Side-chain replacements in a minibinder against ribonuclease VapC

The target was ribonuclease VapC from Sphingomonadales: MTEPAFLLDTNILIYLIDGTSETLRARVEDREPGELITSTLCVAEAAFGLRDDPAAQARLDMLLDIVKPAPFTLEAARQFPGVPFRRGKLDRFIAAHVLALGLVLVTNNPGDFADVPNLRIENWTI

The starting design was a minibinder of 74 residues: SLFDKLYNDSKDPEEFYENSKKVLFEIFEEASGGEVSEEEIQEEVKLLAEALKVAYEDKESAKTLFNLLKSRYQ

Modelled complex:
């Protein structure tokens, strides 16, 4: 049985459904089923961004059958005070969620999270 | 609770989204004290309501997220 190890952020989901990074695809294809999850917050950001693109929404839905969304929990809320505040976007909530799960955040924008203590970050697009 | 009323007044995820926008807008407008434009508040509220809508089927997750959002701006 494979335990989750990596949480894919919003942009990574978009890259996967659009096929825009061969490096990312290769890294994902090397993983065992169940190692990769996402957050319901990342799903919300993706759905919001794709609201005018039904074909992309359908591809996202298919991806989420493989990369299962984890719900935002009380444990994640308890991590939130340790995440520096920034207005806008769900980045701060996503960081708190990853910390609560004890996973590695996969993102193409590690600078967006560099201010979060103890957050493990990898960029699979490079 | 405010969340319980919001959730119980909503029959499906789309109604929950629309009701969440109204409730979040009132919270954020009050908290801003007029320092943030209504346009900026509406854009943020739309994203946050989408997050609540995605959580609709998991009431406890939706409640946790709502309470955290409320506390962030109060």
């Amino acid at each position: 049985m494979t335990e989750p190890a990596f949480l894919l952020d919003t942009n990574i989901l978009i890259y996967l459904i659009d096929g825009t990074s061969e490096t990312l695809r290769a890294r994902v294809e090397d993983r065992e089923p169940g190692e990769l999850i996402t957050s319901t917050l990342c799903v919300a950001e993706a759905a919001f961004g794709l609201r005018d693109d039904p074909a992309a929404q359908a591809r996202l839905d298919m991806l989420l059958d493989i990369v299962k969304p984890a719900p935002f929990t009380l444990e994640a809320a308890r991590q939130f005070p340790g995440v520096p505040f920034r207005r806008g976007k769900l980045d701060r909530f996503i960081a708190a969620h990853v910390l609560a799960l004890g996973l590695v955040l996969v993102t193409n924008n590690p600078g967006d999270f560099a201010d979060v203590p103890n957050l493990r970050i990898e960029n699979w697009t490079i | 609770s405010l969340f319980d009323k919001l959730y119980n007044d909503s029959k499906d995820p789309e109604e929950f989204y629309e009701n969440s926008k109204k409730v979040l807008f009132e919270i954020f407008e009050e908290a801003s004290g007029g320092e943030v434009s209504e346009e900026e508040i509406q854009e943020e509220v739309k994203l946050l309501a989408e997050a609540l809508k995605v959580a609709y089927e998991d009431k406890e997750s939706a409640k946790t997220l709502f309470n955290l959002l409320k506390s962030r701006y109060q």

The site on VapC was largely hydrophobic. One target helix presented T40, L41, V43, A44, E45 and F48 to the binder. Beside it lay a patch formed by the target's F72, A77, F80, L90 and F93, bordered by a loop carrying F85, R87, G88 and K89. The binder covered this surface with its helices 3 and 4.

Every statement about binding here rests on a prediction, and the structures too were computed rather than measured. Each mutant was compared with its parent, the best design up to that point.

1. L68I changed a leucine on binder helix 4 that sat among the target's F72, A77, F80 and F93. Relative to the parent, predicted binding deteriorated. The mutant could not be placed reliably on the target, so it offered no new contacts to inspect. Isoleucine has the volume of leucine but branches closer to the backbone, and that shape probably suited the aromatic pocket less well.

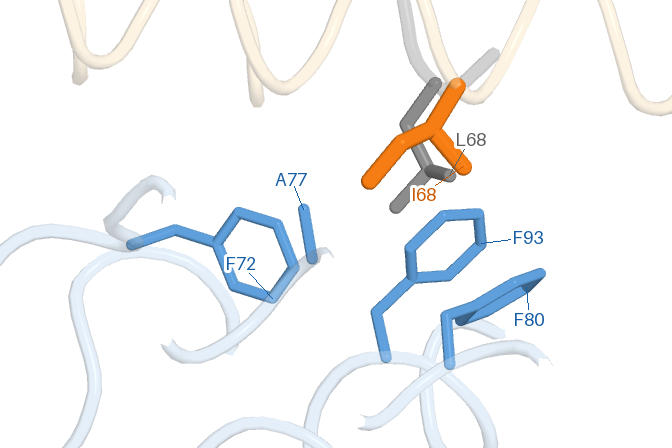
L68I is shown with target F72, A77, F80 and F93, the old side chain in gray, the new one in orange and the target's residues in blue. Throughout, dashed lines are the polar contacts of just the one model drawn; the text counts only contacts that most of the models share.

2. E44Y put a tyrosine on binder helix 3, in place of a glutamate that formed a salt bridge with target R87. The computed verdict was strongly unfavorable, and no trustworthy complex emerged. Tyrosine is bulky and neutral, so the loss of the charge pair with this basic loop was a likely cause, though the ring may also have fitted badly.

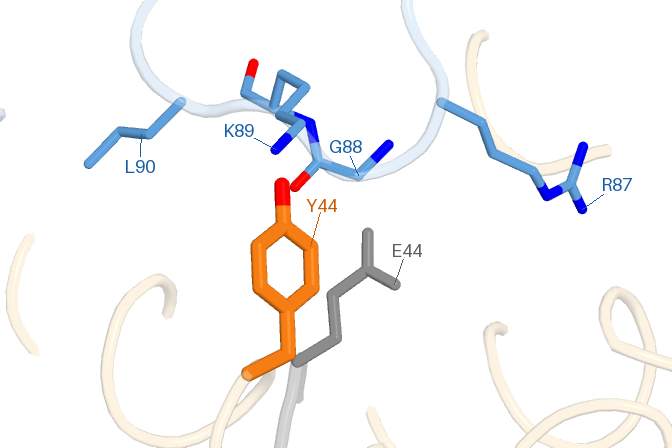
E44Y is shown beside target R87, G88, K89 and L90.

3. A51M lengthened a helix 3 alanine that only grazed the target's L41, A44 and L90. Once the replacement was made, the modelled interaction was severely undermined. The position of the binder became uncertain. Sparse contact around an alanine need not mean spare room, and methionine may have been too large for a place where the two proteins came close.

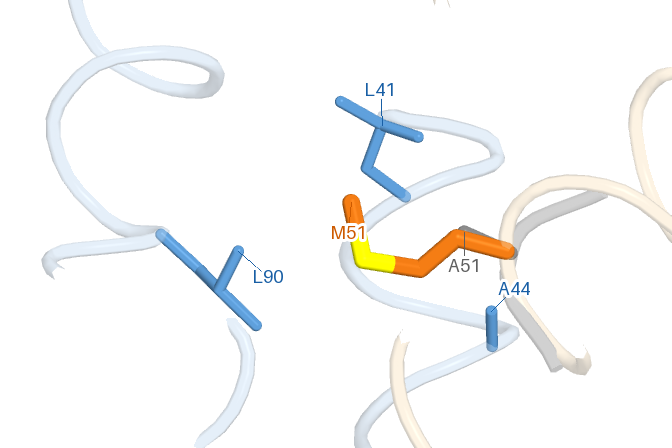
A51M is shown with target L41, A44 and L90.

4. A51E gave the same binder alanine, with its light contacts to target L41, A44 and L90, an acidic side chain. Predicted binding was sharply down, again without a dependable structure. Burying a carboxylate among nonpolar groups is costly, and target E45 lay nearby. Since neutral methionine also fared badly, however, excess size was the simplest explanation for both mutants.

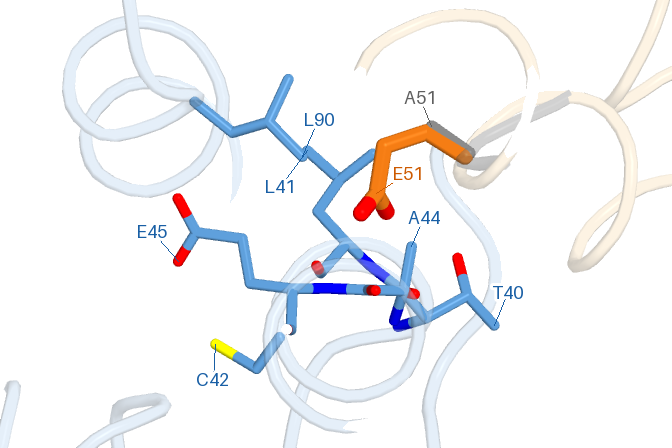
A51E is laid onto the parent's pose, with target T40, L41, C42, A44, E45 and L90.

5. L47R replaced a helix 3 leucine that rested against the target's E45, F48, K89 and L90. Against the parent, computed binding deteriorated greatly, and the prediction settled on no clear arrangement. Although arginine could in principle pair with target E45, it probably sacrificed a snug nonpolar fit while bringing positive charge close to target K89.

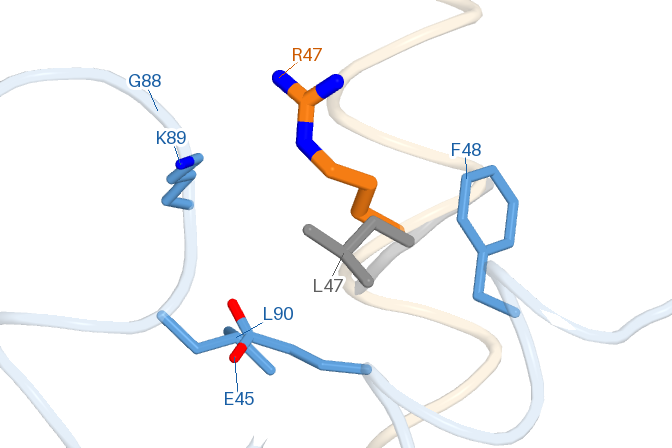
L47R is laid onto the parent's pose, with target E45, F48, G88, K89 and L90.

6. L48F changed the next leucine of helix 3, which made only glancing contact with target L90. The predicted verdict was strongly favorable, and this mutant became the parent. The new ring lay against the target's G88, L90 and F93, apparently filling space that leucine had left open. Binder E44 also gained contact with target G88, including a hydrogen bond to its backbone. Binder R72 picked up target F80, while giving up target F93 and a hydrogen bond to the backbone of target R86.

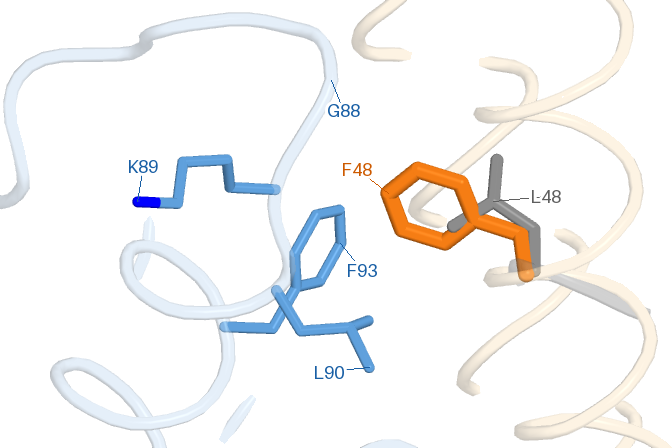
L48F is shown with target G88, K89, L90 and F93.

7. L65V shortened a helix 4 leucine that touched the target's L41, F72 and F93. With this replacement, the modelled interaction was much weakened. Of those three residues valine reached only F72, and binder V54 lost its contact with target V43. The shorter side chain seemed unable to span the gap between the target helix and the aromatic patch.

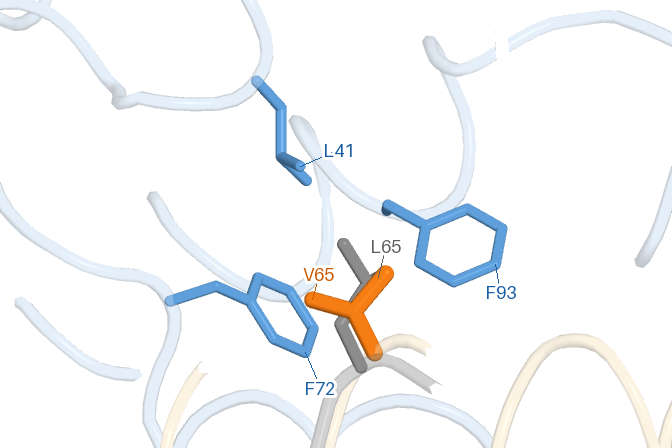
L65V is shown with target L41, F72 and F93.

8. S61N altered a helix 4 serine that was hydrogen-bonded to the backbone of target F72. Here predicted binding was down. Asparagine leaned on target T73 without making that bond, and binder T64 exchanged target F72 for target L74. Both side chains are polar, but serine's short reach probably placed its hydrogen-bonding group where the target backbone could use it.

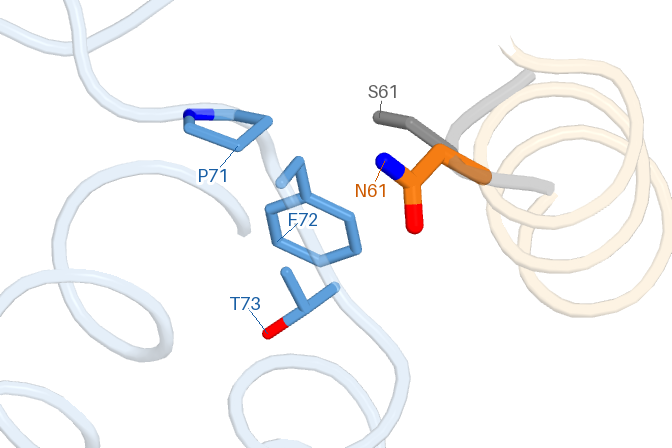
S61N is shown beside target P71, F72 and T73.

9. F48H exchanged the binder's recently introduced phenylalanine, which contacted target G88, L90 and F93, for histidine. Compared with the parent, expected binding fell steeply, and no reliable pose was found. A smaller, polar ring was evidently a poor substitute. Together with the original leucine, this suggested that the position benefited from both bulk and hydrophobicity.

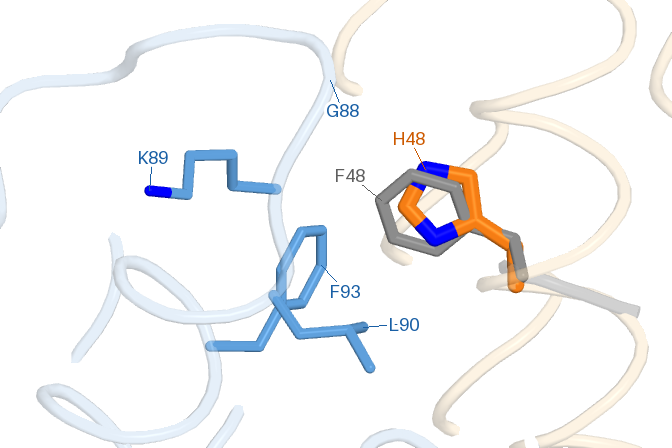
F48H is laid onto the parent's pose, with target G88, K89, L90 and F93.

10. L68M returned to the binder leucine surrounded by target F72, A77, F80 and F93. The computed verdict was unfavorable. Methionine kept the other contacts but no longer touched target F72. As isoleucine had also ranked below leucine, the pocket appeared to discriminate by shape among hydrophobic side chains of similar size.

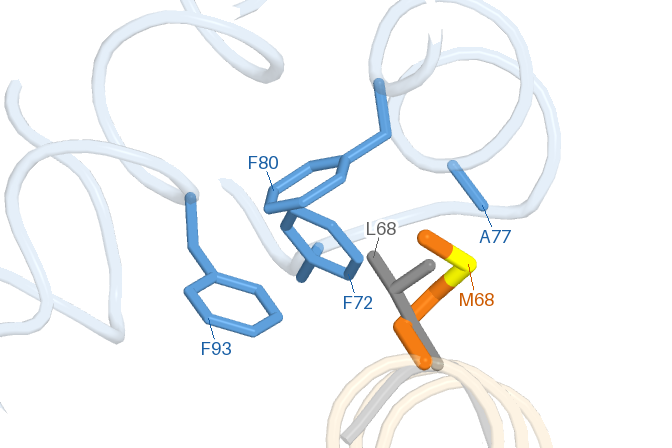
L68M is shown among target F72, A77, F80 and F93.

11. L47F introduced a ring at the binder leucine that, in this parent, lay against target E45, F48 and L90. Once it was in place, the predicted interaction was badly undermined. The model was too uncertain for its contacts to be read. Hydrophobic character had been retained, so the likelier problem was that a broad, rigid ring did not fit the space.

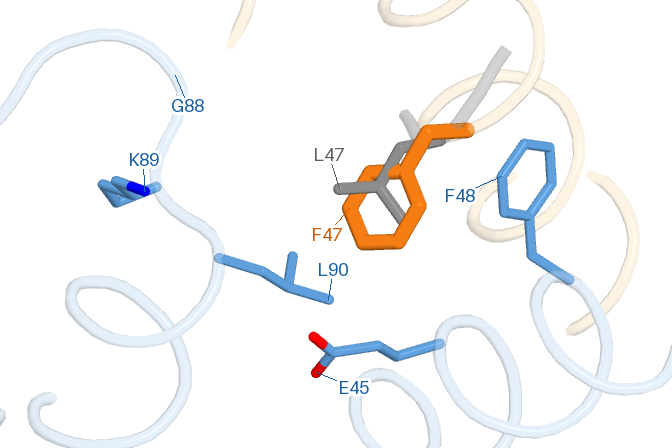
L47F is shown with target E45, F48, G88, K89 and L90.

12. L47W placed tryptophan at that same leucine, next to target E45, F48 and L90. Computed binding was far down, with no convincing placement of the binder. Arginine, phenylalanine and tryptophan differ in chemistry but all exceed leucine in size, which pointed to limited room at binder position 47.

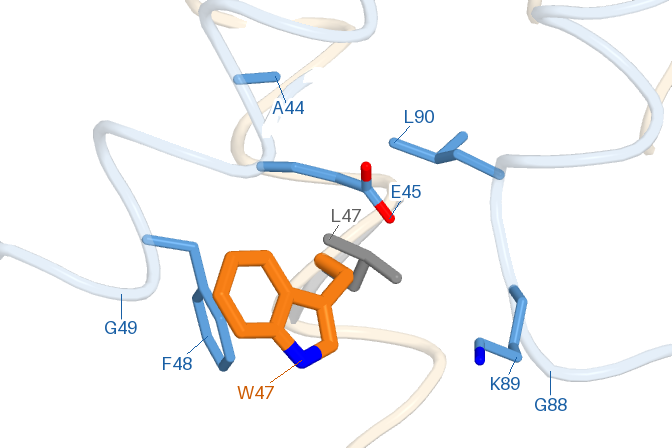
L47W is laid onto the parent's pose, with target residues including A44, E45, F48, K89 and L90.

13. V54S replaced a helix 3 valine that covered the target's T40, V43 and A44. Relative to the parent, predicted binding deteriorated markedly. Serine formed a hydrogen bond to the backbone of target T40 but lost the valine's packing. The bond probably could not repay that loss, since a hydroxyl must give up bonds to water to make one at an interface.

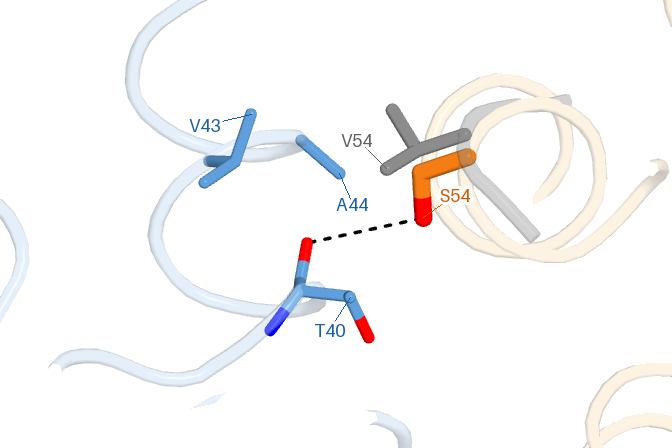
V54S is shown with target T40, V43 and A44.

14. Y73I changed a tyrosine near the end of binder helix 4, which lay against target F85 and R87 and was hydrogen-bonded to the backbone of target G88. The modelled verdict was heavily unfavorable, and the complex was left poorly defined. Isoleucine lacks the ring, the reach and the hydroxyl, so it presumably could not hold this loop. The mutant did not show which of those features mattered most.

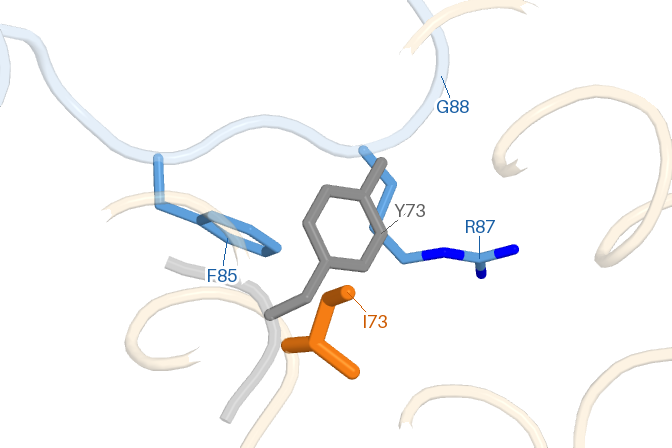
Y73I is shown beside target F85, R87 and G88.

15. L69V trimmed a helix 4 leucine that touched target F93. With valine there, the predicted interaction was strengthened, and the replacement was carried forward alongside L48F. Valine still touched target F93, while binder F48 gained a contact with target K89. The smaller side chain may have let that ring settle differently, but the contacts did not clearly explain the gain.

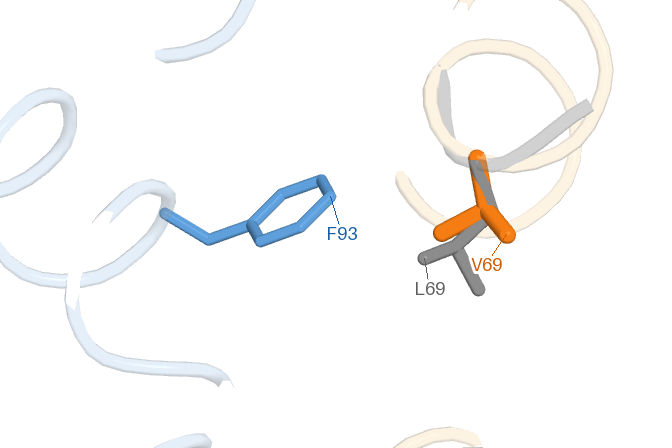
L69V is shown with target F93.

16. L65F enlarged the binder leucine lying across target L41, F72 and F93. Computed binding was up, and this mutant became the parent. Phenylalanine kept those contacts and added target L90, while the backbone of binder F28, on helix 2, gained a hydrogen bond to target R87. Read alongside the valine mutant, this suggested a roomy hydrophobic hollow that rewarded fuller occupation.

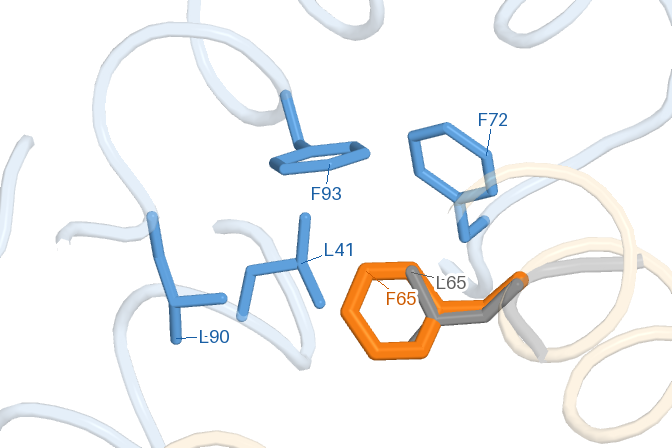
L65F is shown with target L41, F72, L90 and F93.

17. E50P put proline in place of a helix 3 glutamate that rested on target A44 and A47. Against the parent, predicted binding worsened greatly. Proline touched target F48 instead. Binder L47 lost target E45 and F48, and binder E43 lost a salt bridge with target R51, although binder F48 gained contact with target G88. Proline cannot donate a backbone hydrogen bond, so it probably distorted the helix and displaced its neighbors.

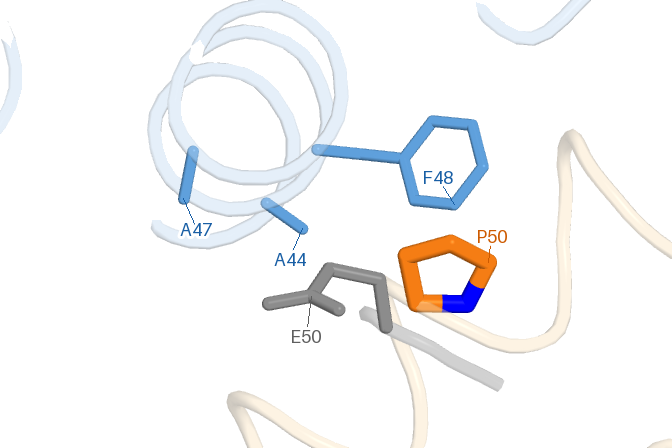
E50P is shown with target A44, A47 and F48.

The best design overall was L48F+L65F+L69V. It was predicted to bind far better than the start, and its interface was modelled with confidence.

Its sequence was: SLFDKLYNDSKDPEEFYENSKKVLFEIFEEASGGEVSEEEIQEEVKLFAEALKVAYEDKESAKTFFNLVKSRYQ

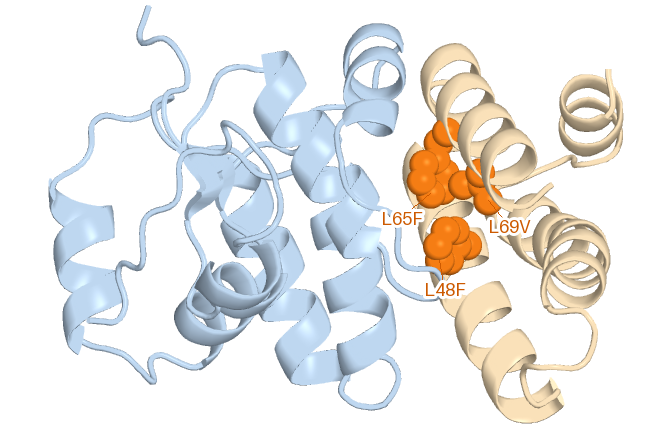
The whole final complex is shown with the target in pale blue, the binder in pale orange and the side chains of L48F+L65F+L69V as orange spheres.

The predictions favored a closely fitted hydrophobic core, carried by binder positions 48, 65 and 68. Phenylalanine served best at 48 and 65, where both rings reached target L90 and F93, and leucine suited 68, among the target's aromatic rings. Around this core the binder did better with modest sizes: leucine at 47, alanine at 51, and valine at 54 and 69.

At the margins, the models preferred binder E44 paired with target R87, binder S61 bonded to the backbone of target F72, and binder Y73 lying along the target loop from F85 to G88. They disfavored larger side chains at binder positions 47 and 51, polar ones at 48 and 54, a shorter one at 65, isoleucine or methionine at 68, and proline at 50 within helix 3.